# Mutating a minibinder against a Halorussus DUF7344 protein

Target, a DUF7344 domain-containing protein from Halorussus (possibly one domain of it): MSNTDSDAEMYEWNGGPNLGTMNDSTLNQAFDLLRNQRRRYVLKTLHTEPETVFSVDKIADNVLTHDPEAGDRDSVLVDLHHKILPRLADESIIDFDARTGTVRYRGGELVDDLLVTLTE

Starting design, a 94-residue minibinder: SEAEKKRLFAQLIDNLLVQLARQAERAESADDDDDDDEPVSEATIRALARAFLRYHMRKLAKALGLDSSYVSRRLLRRYMRRFERLMRRRRRRR

In silico complex, binder last:
């Protein structure tokens, strides 16, 4: 039994447990979010548009406009519904209601700062 | 003391830079580029690293009780130059 893995690592960092946690898994997850080109376009849309609530249809239109490898609209919608938007919801970046096709941007200090760099 | 807080800040940010460079190097690799994912470009890595570094520098300064102006654009630029040097070193070895 490792007595240091669950207790000490979470609470030993000054400034809170987030610094230690971010150094291990959070940083890898942040970079991984940016590895997918379509996911980057979705993040840009959520950040640059003034709305907080988006339809999946609007997000798909932006993907079709900006991603040269988008494919047809039906394939983009499937990808958004089953891969991209669920992943962003799992990371707490959005609330995704698949039933209504509605996305609410939740954001956060880290995500907002990261997305500023994506907008040039 | 104020000087002690700044020394701890520098030590912790230097540790963060090493970990940031390690993860950035992993992001440049093409481990699973057959799944719509692609290696992250140098420009994207620099932009993400800058944002991540700025975020943590601000949080750490606040946690240590350093003044809000301590994390300046000049200080961030200095640490970004160190990050760039670490990335150059790692790229040369691999």

The site on the target is largely helical, with a hydrophobic patch formed by Leu27, Ala30, Phe31, Leu34, Leu110, Leu114 and Leu118. The site also includes basic residues (Arg35, Arg39, Arg40, Arg87), acidic residues (Asp24, Asp32, Glu109, Asp113, Glu120) and a loop running from Leu19 to Asn23.

All structures and outcomes here are computed, and no binding has been measured. Each trial mutates the best design so far and is compared with it. Mutated residues always belong to the binder, and their contact partners to the target.

## The two helices and the connecting loop

Trial 1 makes Ala24→Lys in helix 1. The starting design has no reliable placement on the target, so its residues have no assignable contacts. The variant ranks worse and is also unplaced, leaving no contacts to explain the result.

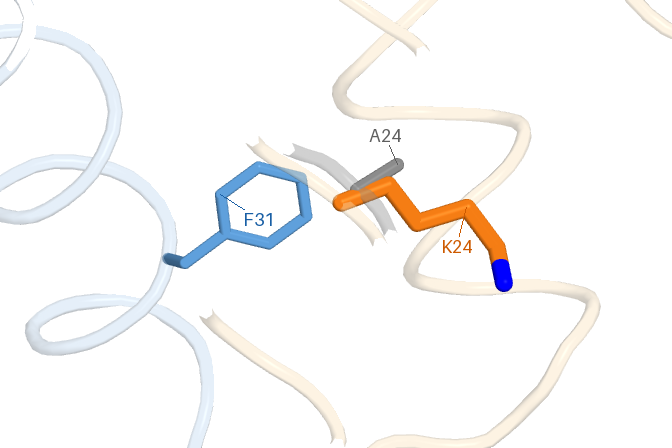
Ala24→Lys near target Phe31, with the old binder laid onto the new pose, the old side chain gray, the new one orange and target residues blue. Dashes in these pictures mark polar contacts in a single prediction; the text goes by what most predictions agree on, which may be fewer bonds.

Trial 2 combines Leu16→Ile + Gln23→Asn in helix 1 with Asp37→Asn in the loop, again without known contacts. Predicted affinity is essentially unchanged, and the starting design stays. The variant does settle on the target, with Ile16 against Met22, Asn23 against Leu27, Asn28 and Phe31, and Asn37 against Arg35. A defined pose alone evidently does not ensure a better rank.

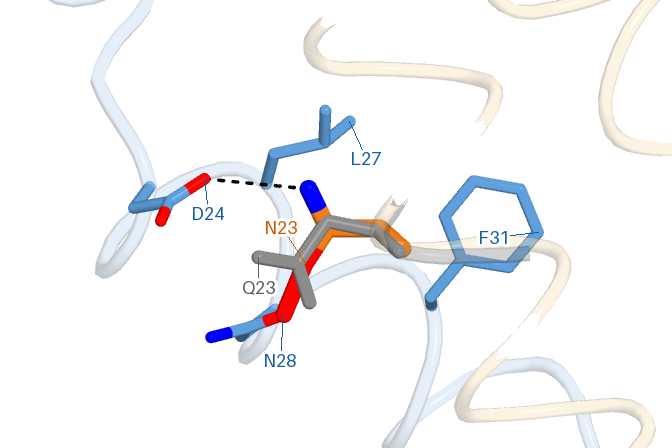
Gln23→Asn with target Asp24, Leu27, Asn28 and Phe31, the old binder laid onto the new pose.

Trial 3 introduces Gln23→Phe + Ala24→Asp + Leu48→Phe across both helices of the unplaced starting design. The result is a predicted loss. The pose remains uncertain, and the mutations' effects cannot be separated.

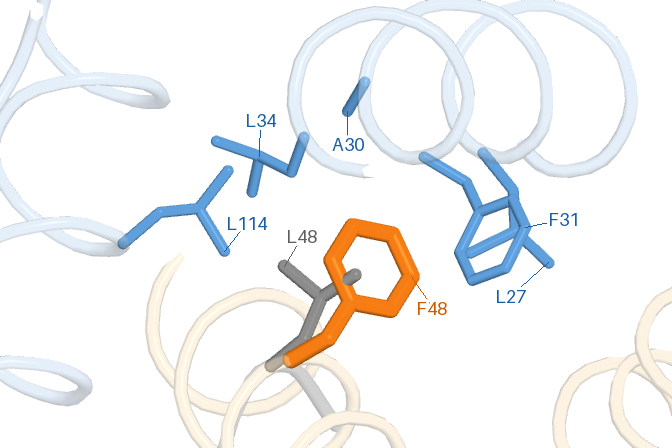
Leu48→Phe with target Leu27, Ala30, Phe31, Leu34 and Leu114.

Trial 4 tests Ile45→Leu, at a helix 2 position with no established partner. The rank barely moves, and the starting design is retained. Exchanging these similar hydrophobic side chains leaves the placement unresolved.

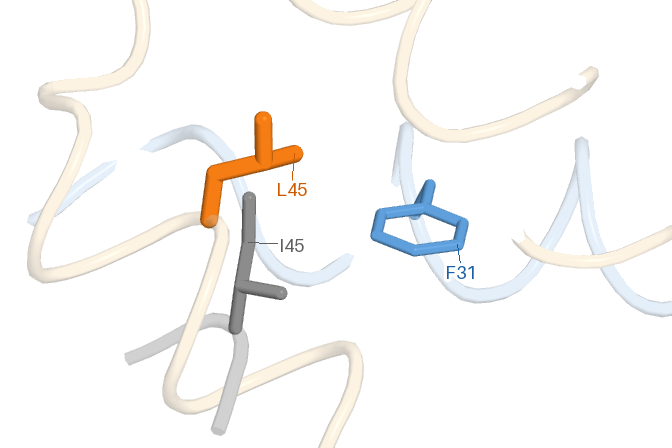
Ile45→Leu near target Phe31.

Trial 5 makes Asp14→Ala + Asp37→Glu + Val40→Ala + Ala47→Glu, covering helix 1, the loop and helix 2, where no contacts are yet defined. Predicted affinity increases, and this becomes the best design so far. The binder now has a defined pose, in which Glu37 forms salt bridges with Arg35 and Arg39. Ala40 grazes Arg35, Glu47 grazes Leu118, and Ala14 has no consistent partner. Glutamate's longer reach may help it engage the arginines, although no single mutation can be credited.

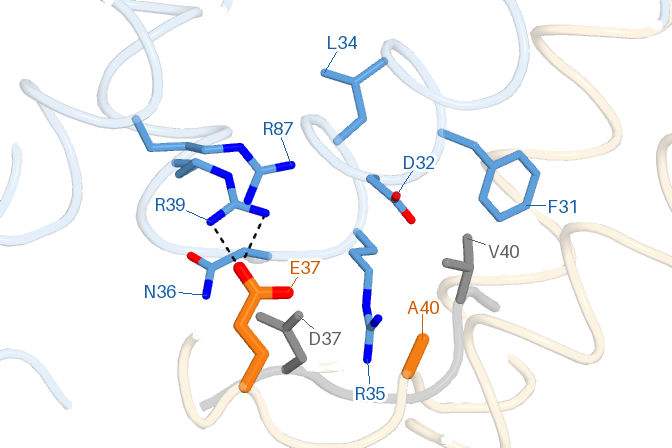
Asp37→Glu + Val40→Ala with target residues including Arg35, Asn36, Arg39 and Arg87.

## The acidic loop and its flanking helices

Trial 6 applies Leu12→Phe + Glu37→Phe + Ala51→Thr. In helix 1, Leu12 rests on Leu19; Glu37 pairs with Arg35 and Arg39; and Ala51 in helix 2 sits against Thr117 and Leu118. This variant ranks worse and no longer docks reliably. Phenylalanine cannot make the salt bridges, and the larger side chains at 12 and 51 may also crowd their partners.

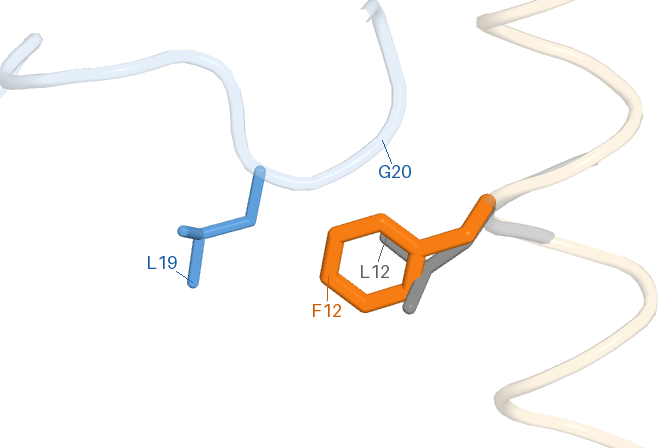
Leu12→Phe with target Leu19 and Gly20, the variant laid onto the earlier design's pose.

Trial 7 makes Asp31→Glu at a loop position without a stable partner. There is no appreciable predicted change, and the mutation is not kept. Glu31 also finds no lasting contact, consistent with a minor role, though the pose shifts and binder Ala27 leaves target Phe31 and Arg35.

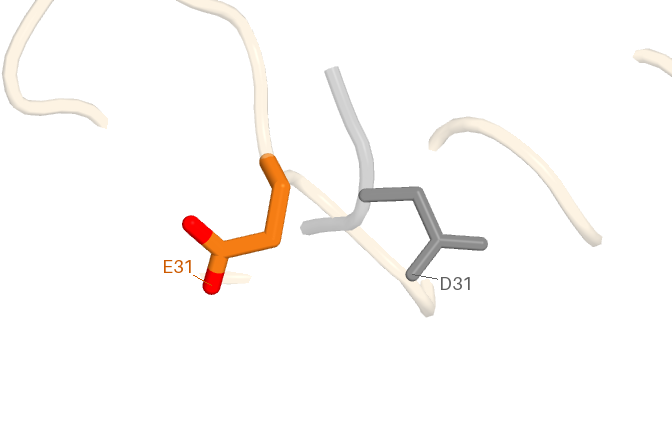
Asp31→Glu, with no target residue close enough to be drawn.

Trial 8 combines Arg26→Lys + Glu37→Phe + Ala51→Val. Arg26 in helix 1 hydrogen-bonds to Asn28 and forms a salt bridge with Asp32, while Glu37 and Ala51 have the partners described in trial 6. Predicted affinity decreases, and the pose becomes uncertain. Both trials remove the charge at 37 and put a β-branched residue at 51, so either change could be responsible. Lysine may also replace arginine's polar contacts poorly.

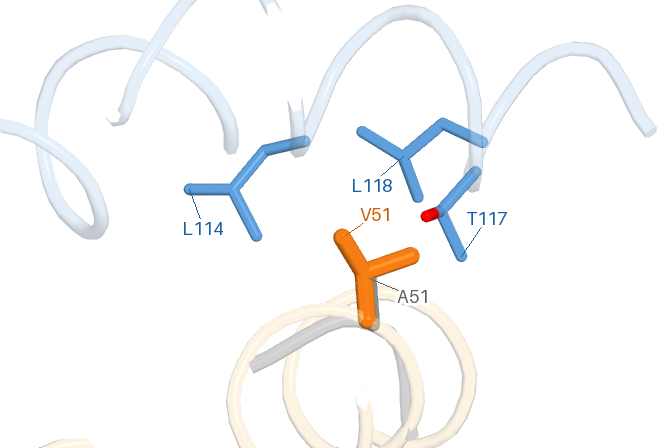
Ala51→Val with target Leu114, Thr117 and Leu118, the variant laid onto the earlier design's pose.

## Helix faces around target Phe31 and the Leu19 loop

Trial 9 tests Leu16→Thr, at a helix 1 position with no persistent contact. The variant ranks level with the trial 5 design, which stays. Thr16 only brushes Gly20. As the pose shifts, binder Arg58 gains a salt bridge with target Asp113 while binder Ala27 loses target Phe31 and Arg35, changes that may offset each other.

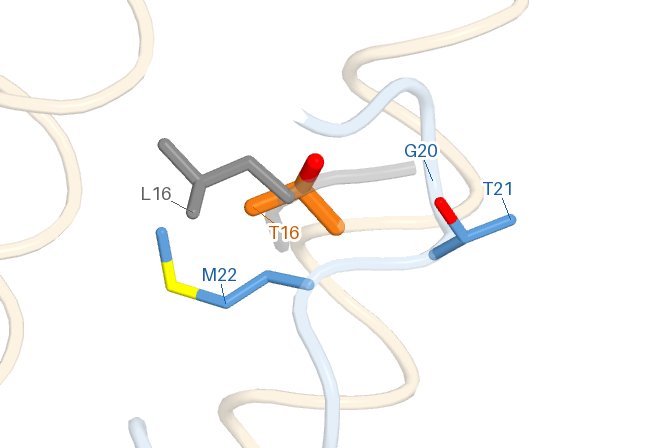
Leu16→Thr with target Gly20, Thr21 and Met22.

Trial 10 revisits Ile45→Leu, now that Ile45 lies against Phe31. Predicted affinity holds about steady, and isoleucine is retained. Leucine keeps the Phe31 contact, suggesting that either isomer serves. A shift in pose brings binder Ala51 to target Leu114 and binder Arg58 to target Asp113, while binder Ala27 leaves target Arg35.

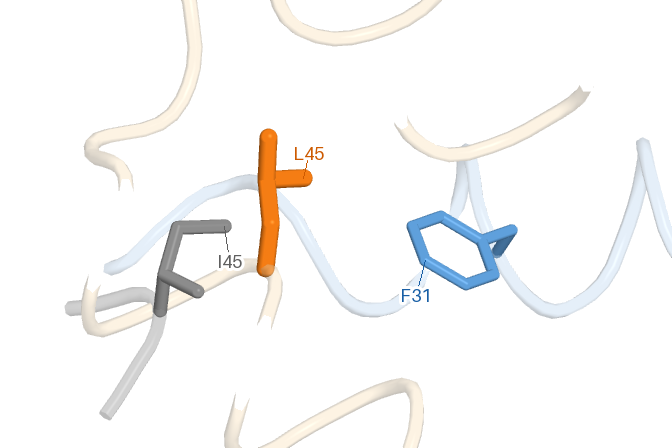
Ile45→Leu beside target Phe31.

Trial 11 makes Gln23→Lys in helix 1, where glutamine lies across Leu27, Asn28 and Phe31. This yields a predicted gain and is carried forward. In the shifted pose, Lys23 touches only Asn28, so the direct contacts do not explain the gain. The positive charge may suit the region around target Asp24 and Asp32, although no salt bridge appears in this design.

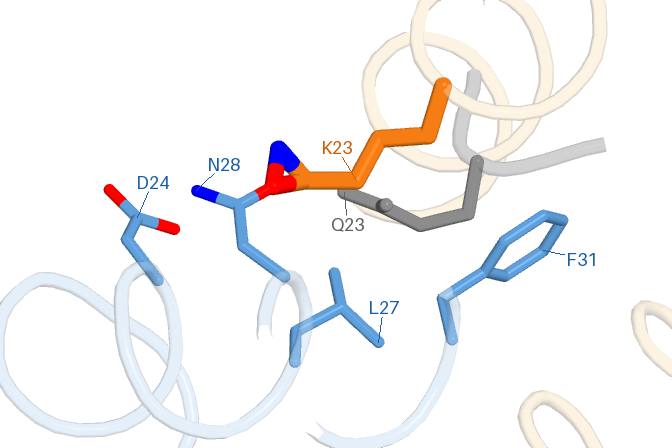
Gln23→Lys with target Asp24, Leu27, Asn28 and Phe31.

Trial 12 introduces Lys23→Glu + Ala40→Leu + Phe52→Ile + Leu64→Glu. Lys23 touches Asn28, and Ala40 grazes Arg35. In helix 2, Phe52 spans Leu27, Ala30, Phe31 and Leu114, while Leu64 has no stable partner.

The combination ranks worse. Glu23 lies on Leu27, Asn28 and Phe31, Leu40 rests on Arg35, and Glu64 remains unengaged. Ile52 retains only Ala30 and Phe31. The pose shifts, adding some packing elsewhere but breaking others, including binder Leu48 on target Arg35, along with the salt bridge from binder Lys59 to target Glu109. Reduced coverage of the hydrophobic patch and the charge reversal at 23 are both plausible causes.

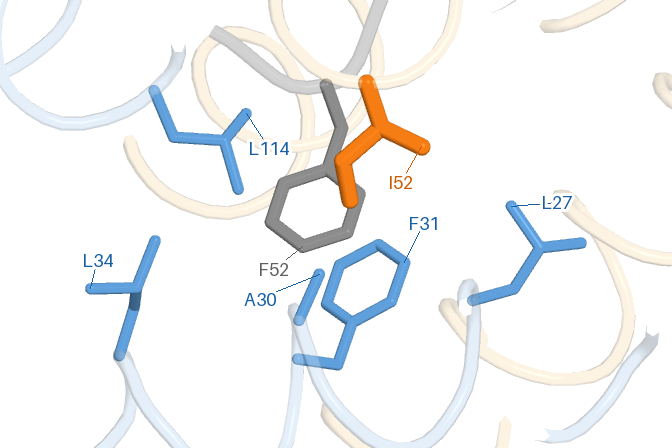
Phe52→Ile with target Leu27, Ala30, Phe31, Leu34 and Leu114.

Trial 13 makes Leu60→Val in helix 2, where leucine contacts Leu19. Predicted affinity increases, giving a new best design so far. Valine keeps that contact as the pose shifts. Binder Gln19 gains a hydrogen bond to the backbone of target Met22, binder Leu20 meets the same methionine, and binder Thr44 reaches target Arg35. Binder Lys23, Ile45 and Lys59 lose contacts with target Asn28, Phe31 and Glu109, respectively. The smaller side chain may let the binder settle more favorably against the target's loop.

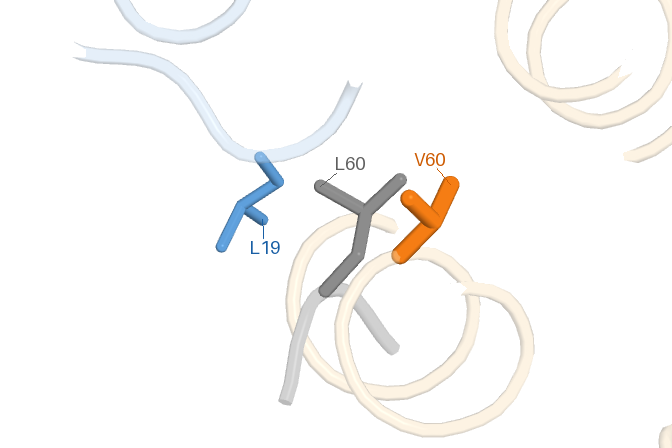
Leu60→Val beside target Leu19.

## Polar residues around the interface

Trial 14 combines Ala24→Glu + Ala40→Lys + Glu47→Gln. The alanines lightly touch Phe31 and Arg35, respectively, while Glu47 forms salt bridges with Arg40 and Lys44 and rests on Leu118. The predicted loss is large, and no dependable pose remains. Each mutation has a possible cost: Glu24 puts a charge near a hydrophobic ring, Lys40 may repel Arg35, and Gln47 cannot form salt bridges.

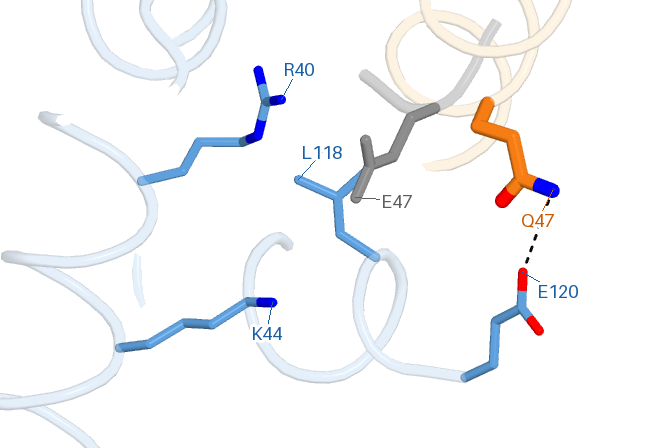
Glu47→Gln with target Arg40, Lys44, Leu118 and Glu120.

Trial 15 tests Gln19→Arg in helix 1. Glutamine hydrogen-bonds to Thr21 and the backbones of Gly20 and Met22, and also lies against Thr21 and Met22. The variant ranks worse. Arg19 keeps the Met22 backbone bond and adds a salt bridge with Asp24, but gives up the other loop contacts. The shifted pose restores the contacts of binder Lys23 and Ile45 with target Asn28 and Phe31, while binder Leu20, Glu47 and Tyr55 lose target Met22, Lys44 and Leu27, respectively. The new salt bridge apparently does not make up for these losses.

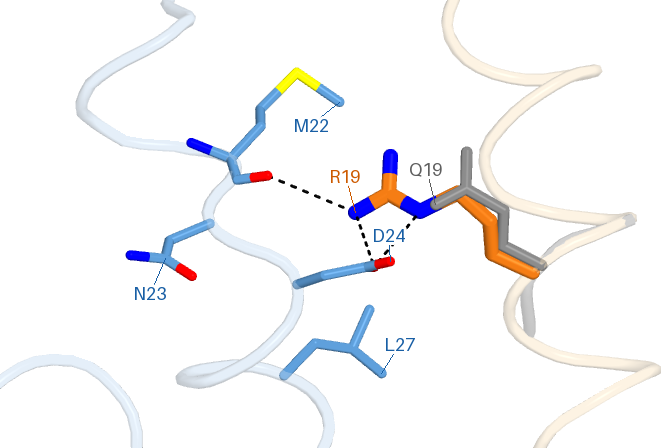
Gln19→Arg with target Met22, Asn23, Asp24 and Leu27, the old binder laid onto the new pose.

Trial 16 applies Gln19→Arg + Asp33→Glu + His56→Glu to the trial 13 design. Gln19 holds the Gly20–Met22 stretch, Asp33 in the loop has no stable partner, and His56 in helix 2 touches Leu27. Predicted affinity increases greatly, and all three mutations are kept.

Arg19 again engages the Met22 backbone and Asp24, and now also lies on Leu27. Glu56 sits against Thr21 and Met22 and hydrogen-bonds to the Met22 backbone, while Glu33 stays unengaged. The pose shifts, bringing binder Leu20 and Lys23 onto target Leu27, although binder Glu47 again loses target Lys44. Because Gln19→Arg alone ranks worse, the gain depends on one or both accompanying mutations. Glu56 is the likelier contributor, since it takes over loop contacts that Arg19 gives up, but it is not tested alone.

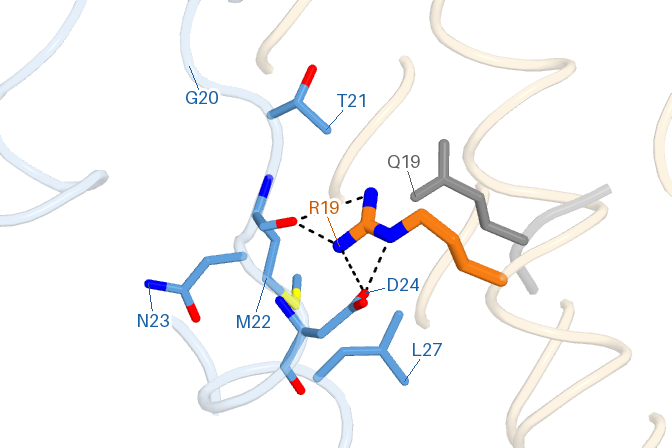
Gln19→Arg with the target's Gly20–Asp24 stretch and Leu27.

## The complete interface

The trial 16 design is the best overall, carrying the mutations from trials 5, 11, 13 and 16. It ranks far better than the starting design, and its interface is predicted with confidence.

Final design: SEAEKKRLFAQLIANLLVRLARKAERAESADDEDDDEEPASEATIRELARAFLRYEMRKVAKALGLDSSYVSRRLLRRYMRRFERLMRRRRRRR

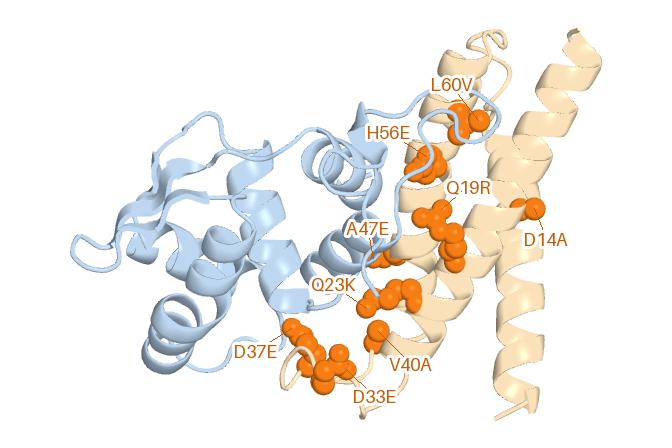
The final complex, with the target pale blue, the binder pale orange and side chains that differ from the start shown as orange spheres.

The predictions favor a hydrophobic helix face over the target's central patch. Binder Leu48 covers target Phe31, Leu34 and Leu118, while binder Phe52 spans target Met22, Leu27, Ala30, Phe31 and Leu114. A small Ala51 on the binder fits against target Leu114, Thr117 and Leu118, and binder Tyr55 reaches target Met22 and Leu110.

Around this core, the models favor complementary charges. Binder Asp32, Asp34 and Glu37 pair with target Arg35, Arg87 and Arg39, respectively. Binder Arg19, Lys23, Arg50 and Arg58 likewise pair with target Asp24, Asp32, Glu120 and Asp113. At the target's Leu19–Asn23 loop, the preferred arrangement has binder Arg19 and Glu56 together bonding to the Met22 backbone, with valine preferred to leucine at binder position 60.

On the binder, the predictions argue against Arg19 without its accompanying mutations and against charged residues at 24. Variants with Phe37, Lys40 + Gln47, a β-branched residue at 51, or Glu23 + Ile52 also rank worse. These last warnings are less certain, because each comes from trials containing other mutations.